User: A proline in a surface loop marks the site on this target, a beta/gamma crystallin 'Greek key' domain-containing protein.

The target is: MSLILHDTRGASKDFQDSVTDLRSIATFVKASVREGTWIFYKFKDFNNTTNNKQTWRKVVKPGKDEVDISDFNGSVFLLPQKSEGIVLFQHAHYGGPSRYYNDHCDDVNPDFPHETLAGASSAIIFGGTFEVFTEVAGGGESSTLTESEYPTPEAMKVVTHKIRSIRKTR

The starting nanobody is: QLQLVESGGGLVQAGGSMRLSCAASRNISLYIMGWHRQAPGKQRELVAKIIFDTPTYADSVKGRFTISRDNTKNTVYLQMNSLKVEDTAVYYCAAEDFLGFKPYWGQGTQVTVSS

This is the structural model for those sequences.
Amino acid sequence: MSLILHDTRGASKDFQDSVTDLRSIATFVKASVREGTWIFYKFKDFNNTTNNKQTWRKVVKPGKDEVDISDFNGSVFLLPQKSEGIVLFQHAHYGGPSRYYNDHCDDVNPDFPHETLAGASSAIIFGGTFEVFTEVAGGGESSTLTESEYPTPEAMKVVTHKIRSIRKTR
Amino acid sequence: QLQLVESGGGLVQAGGSMRLSCAASRNISLYIMGWHRQAPGKQRELVAKIIFDTPTYADSVKGRFTISRDNTKNTVYLQMNSLKVEDTAVYYCAAEDFLGFKPYWGQGTQVTVSS
């Protein structure tokens, strides 16, 4: 069992994968993470909005203690358990649609359709080195990212722009 | 393994309406669901896609087609209104997970629009 959630009555439920709407199941308030890295979100659908805040998500890794998720019980996303690659998220603070890559991509937009400006605003790199670009096919501003969590375009050093393409450099 | 079965196709006159259904063998809440079509002699093309509750459409069908999903019934729908002869195609249901793995496809259902 990778994740155990406890509701307001003390009942528990086991989870092996992401859940887009936790509140449709119960009002969960505590989490025990045994395996994997889980992102808990205040709202359903992984905070699928452009106005995300750091205080609306909580990244939880395996540990002995229960974690309070009372303010993050809308949805939960299980990060890929991979040694290399990048996950791009459409919105800041790991919000909304996401996609794993472990290779070059000339245009990420088909994976993040939006009526306005498409592309990605946050990323998590598990291993390897990636260049990220603000235009398709390696155009625009660029930044080289290594294994870390990048919650905003500013953290990726591509201020005010969305990521439109990536290159795996290693 | 996810299995997808389309239904609801058939023959319809131009200007008419038709609703396609796609029944999934498992829970679809974690999938990006979509409809594609392939007309005779053409490449398969995206018609509509739904990510969570947010639909997107090919320009050729905007305002005429509506994609929807019911996660409790593991079913995706395509409501097609104001049908045109150029909408004639085999329509395929597709499911993609957020990890970008190879999509699952249904077997397709024929839609034929007569003038």

How does the binder meet that proline?

Model: The proline is target P113, and binder I51 and T56, both in CDR2, rest against it. Numbering runs sequentially along each chain, without an antibody scheme. All structures and outcomes here are a structural model's predictions, plausible but untested by experiment. Each trial is compared with the baseline, the best design so far.

User: What does S29L do in CDR1?

Model: Binder S29 only grazes target T20. With leucine, predicted affinity falls sharply, and no reliable binding pose emerges. There may be too little room for a branched, oily side chain beside the threonine.

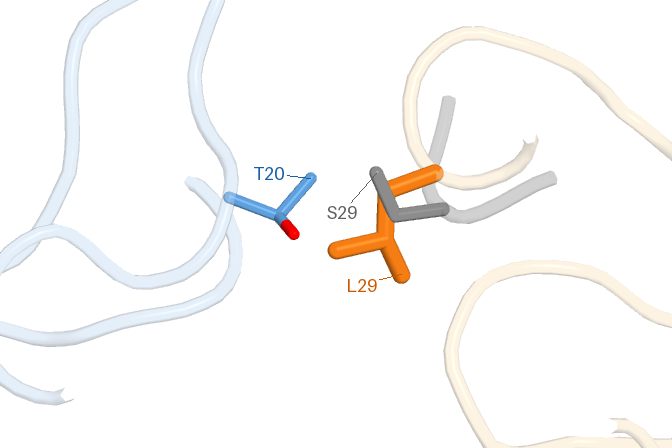
S29L beside target T20, with the old side chain in gray, the new one in orange and the target in blue. Dashes in these pictures mark polar contacts in a single prediction; the discussion ignores those that don't recur across predictions.

User: And D53W in CDR2?

Model: Binder D53 forms a salt bridge with target K44, while lying near the like charge of target D45. Predicted affinity falls steeply. The variant cannot be placed with confidence, which suggests that the added bulk or the lost bridge outweighs any relief from repulsion.

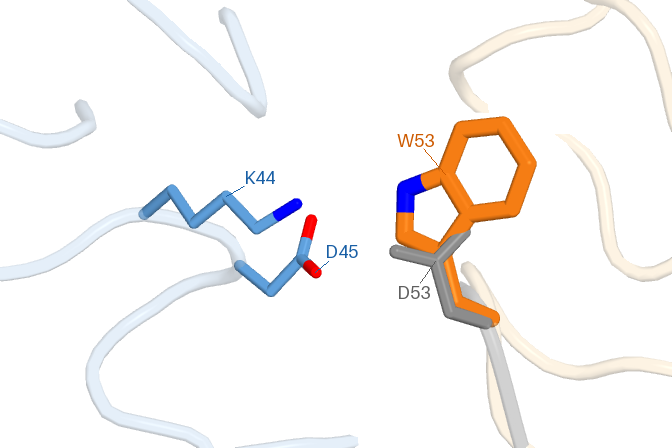
D53W laid onto the baseline's pose, with target K44 and D45.

User: What about P55T?

Model: Binder P55 has no lasting contact with the target. Predicted affinity rises, and P55T enters the baseline. The threonine only brushes target E115, but binder L30 gains packing against target T20 and F46, and binder I32 against target P113, while binder F98 leaves target F46. Removing proline's backbone constraint may let the loops settle differently.

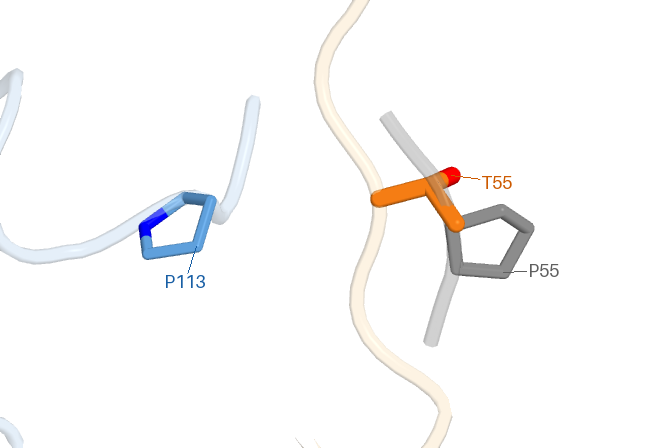
P55T, shown with target P113.

User: How does T56Y fare next door?

Model: Binder T56 leans on target P113. Predicted affinity is essentially unchanged, so the baseline keeps threonine. Tyrosine lies against the same proline, and its larger ring apparently adds little in this setting.

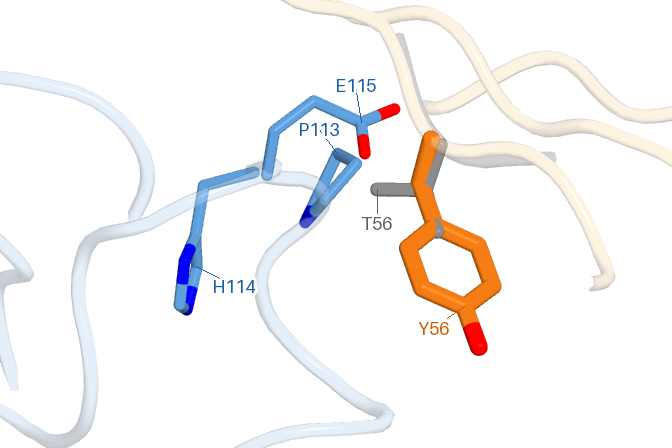
T56Y with target P113, H114 and E115.

User: What happens with I51E?

Model: Binder I51 nestles against target P97 and P113. This mutation brings a large fall in predicted affinity and leaves no dependable pose. Proline rings offer a nonpolar surface, where a carboxylate would probably shed its water without finding a partner.

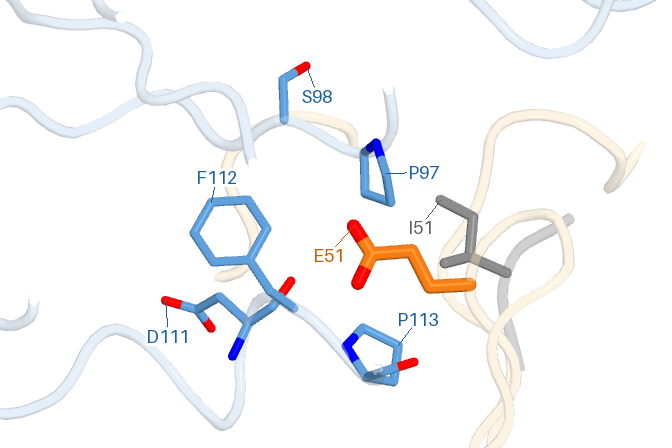
I51E overlaid on the baseline's pose, among target P97, D111 and P113.

User: What does L99Y do in CDR3?

Model: Binder L99 sits against target P80 and Y100. Predicted affinity holds about level, and leucine stays. The tyrosine keeps the P80 contact and hydrogen bonds to the backbone of target L78, while binder F98 trades target P80 and Y100 for F46. The gains and losses may simply cancel.

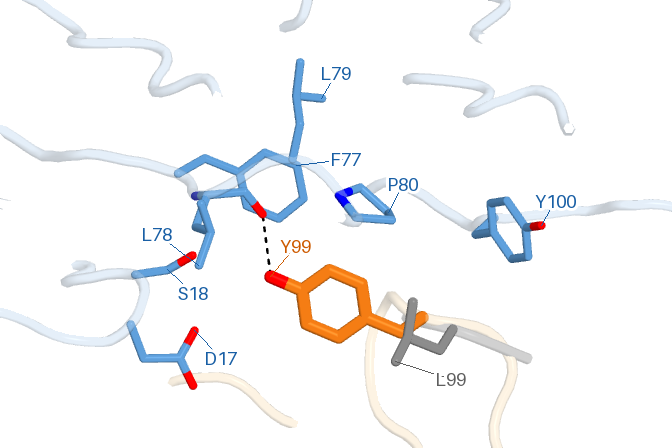
L99Y near target L78, P80 and Y100.

User: And T54V, back in CDR2?

Model: Binder T54 hydrogen bonds to target N48 and rests on target H114. Here predicted affinity falls. Valine only skims target N48, P113 and H114, binder S29 loses its packing on target T20, and binder F98 again swaps target P80 and Y100 for F46. Valine has nearly threonine's shape, so the missing hydroxyl is the likely cause.

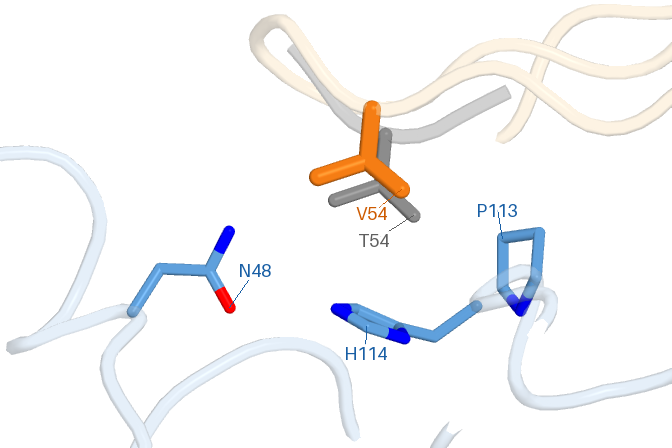
T54V with target N48, P113 and H114.

User: What comes of K49Y?

Model: Binder K49 donates a hydrogen bond to the backbone of target P110 and lies along target P113. Predicted affinity falls far below the baseline, with no convincing complex. A rigid ring probably cannot copy lysine's flexible reach past the proline to that backbone.

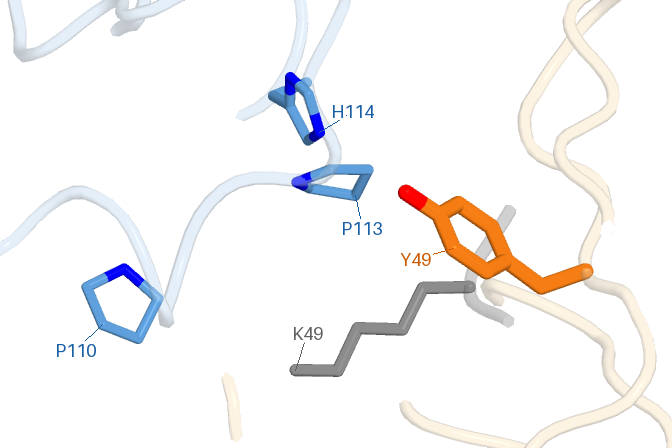
K49Y with target P110, P113 and H114.

User: What about two mutations together, I51W+G100R?

Model: Binder I51 contacts target P97 and P113, and binder G100 lightly touches target R99. The pair makes predicted affinity fall heavily, and the pose becomes uncertain. Tryptophan may crowd the prolines, and arginine may be repelled by target R99, but this trial cannot separate the two effects.

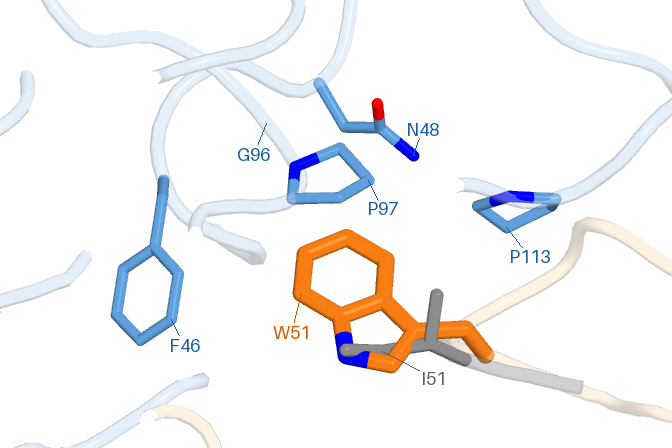
I51W with target F46, P97 and P113.

User: And F52Y+Y57P?

Model: Binder F52 is surrounded by target T20, D45, F46, N48, G96 and P97, whereas binder Y57 just reaches target E115. Predicted affinity falls a long way, and no trustworthy pose results. The added hydroxyl might not fit such close surroundings, or proline might distort the binder's backbone.

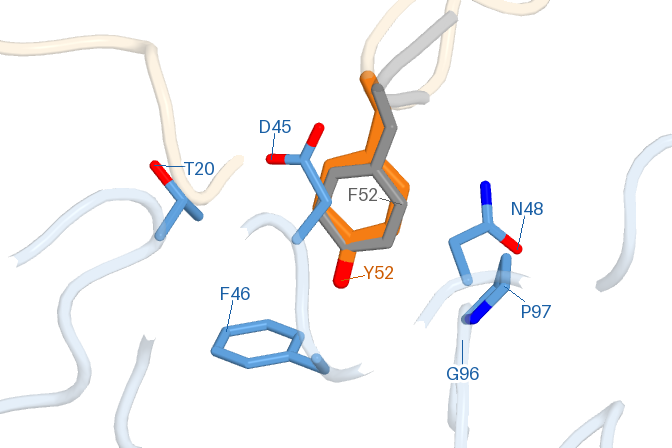
F52Y amid target T20, D45, F46, N48, G96 and P97.

User: How does I51Q+F52Y compare?

Model: Binder I51 and F52 share target P97, with the isoleucine extending to P113 and the phenylalanine to the patch around F46. There is a large fall in predicted affinity, without a credible pose. Both mutations add polar groups to nonpolar packing, which could explain it. F52Y has not been tried alone, so its share is unknown.

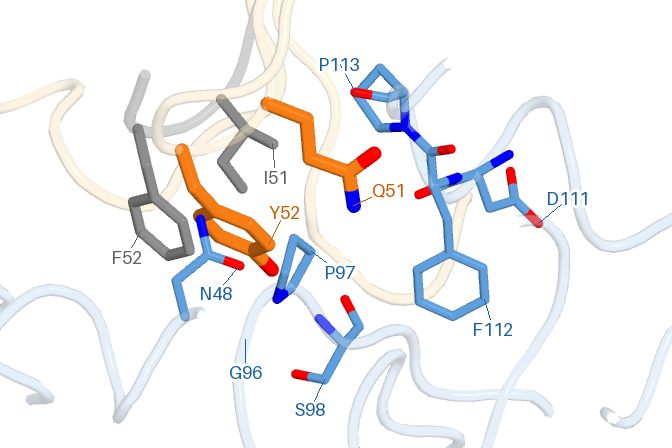
I51Q+F52Y superimposed on the baseline's pose, with target N48, G96, P97 and P113.

User: What does T54N+T56Y do?

Model: Binder T54 engages target N48 and H114, and binder T56 touches target P113. Predicted affinity rises sharply, and both mutations join P55T in the baseline. Binder N54 keeps the hydrogen bond to N48 and the packing on H114, adding hydrogen bonds to target Q90 and the backbone of P113. Binder Y56 rests on that proline, and binder I32 gains contact with target D111.

Asparagine's amide can donate and accept hydrogen bonds in several directions, which seems to suit this polar spot. Since T56Y alone makes little difference, T54N is the likelier driver, though the two may cooperate.

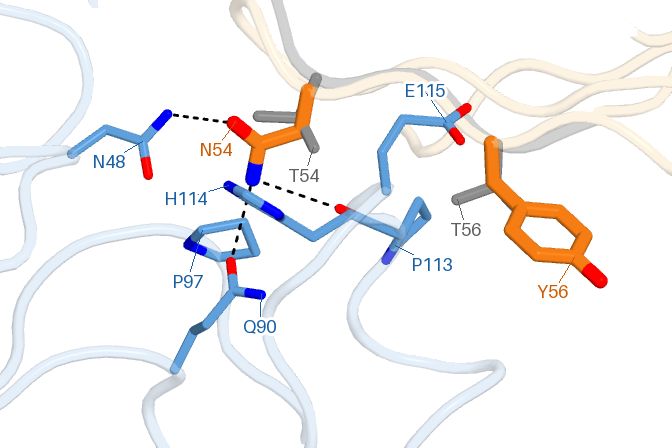
T54N+T56Y with target N48, Q90, P113 and H114.

User: And F101D in CDR3?

Model: Binder F101 makes no persistent contact with the target. With aspartate, predicted affinity rises, so F101D is carried forward. The new residue has no steady partner either, and binder L99 loses its packing against target Y100. The contacts do not explain this gain.

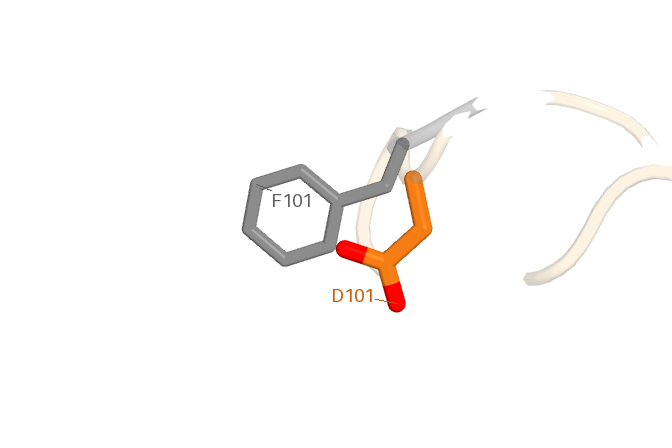
F101D, with no target residue near enough to be drawn.

User: What about F98L+G100V?

Model: In this baseline, binder F98 lies against target F77 and S98 and makes a backbone-to-backbone hydrogen bond with target Y100. Binder G100 grazes target R99. Predicted affinity falls steeply, and the binder has no clear placement. Leucine may cover less surface than the ring, or valine may forbid a bend that glycine allows. Either could upset the backbone pairing.

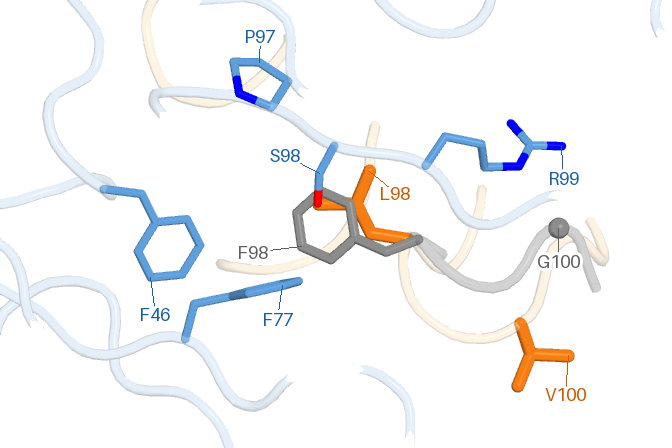
F98L+G100V laid onto the baseline's pose, with target F77, S98 and R99.

User: What happens with I51Y?

Model: Binder I51 still bridges target P97 and P113. With tyrosine, the fall in predicted affinity is large. The ring touches both prolines, and binder F98 and L99 gain packing on target Y100. However, binder I32 loses target P113, and binder T55 loses its backbone hydrogen bond with target E115. The larger side chain probably fits only by displacing its neighbours.

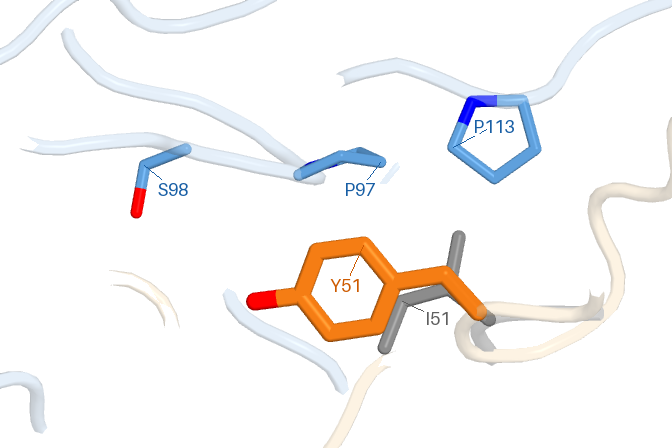
I51Y with target P97, S98 and P113.

User: Which design ranks highest overall?

Model: It carries T54N+P55T+T56Y+F101D, and its predicted affinity is far above that of the start, with a confidently modelled interface.

Its sequence is: QLQLVESGGGLVQAGGSMRLSCAASRNISLYIMGWHRQAPGKQRELVAKIIFDNTYYADSVKGRFTISRDNTKNTVYLQMNSLKVEDTAVYYCAAEDFLGDKPYWGQGTQVTVSS

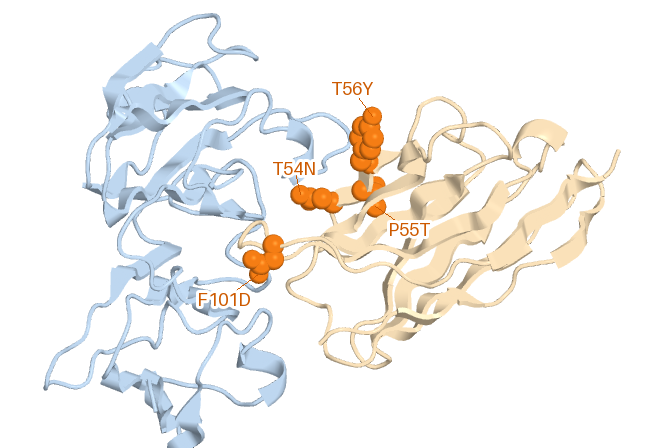
The whole final complex, with the target in pale blue, the binder in pale orange and the side chains that differ from the start as orange spheres.

User: So what does this target want from a binder?

Model: The predictions favor an interface centred on CDR2 and gathered around target P113. They prefer a compact hydrophobic residue at binder position 51, where isoleucine spans target P97 and P113, with binder F52 alongside against target F46. At position 54 they favor a hydrogen-bonding side chain, best of all asparagine accompanied by Y56, reaching target N48, Q90 and the P113 backbone. Binder K49 supplies a flexible donor for the backbone of target P110, and threonine is preferred to proline at position 55.

Around that core, the favored binder keeps a small polar S29 by target T20, nonpolar L30 and I32 for packing, and F98 against target F77. Aspartate is favored at binder position 101 for unclear reasons, and position 99 tolerates leucine or tyrosine.

The predictions argue against negative charge or aromatic bulk at binder position 51, large rings at 49 and 53, leucine at 29 and valine at 54. Replacing binder F52, Y57, F98 or G100 also looks risky, though that evidence comes only from paired mutations.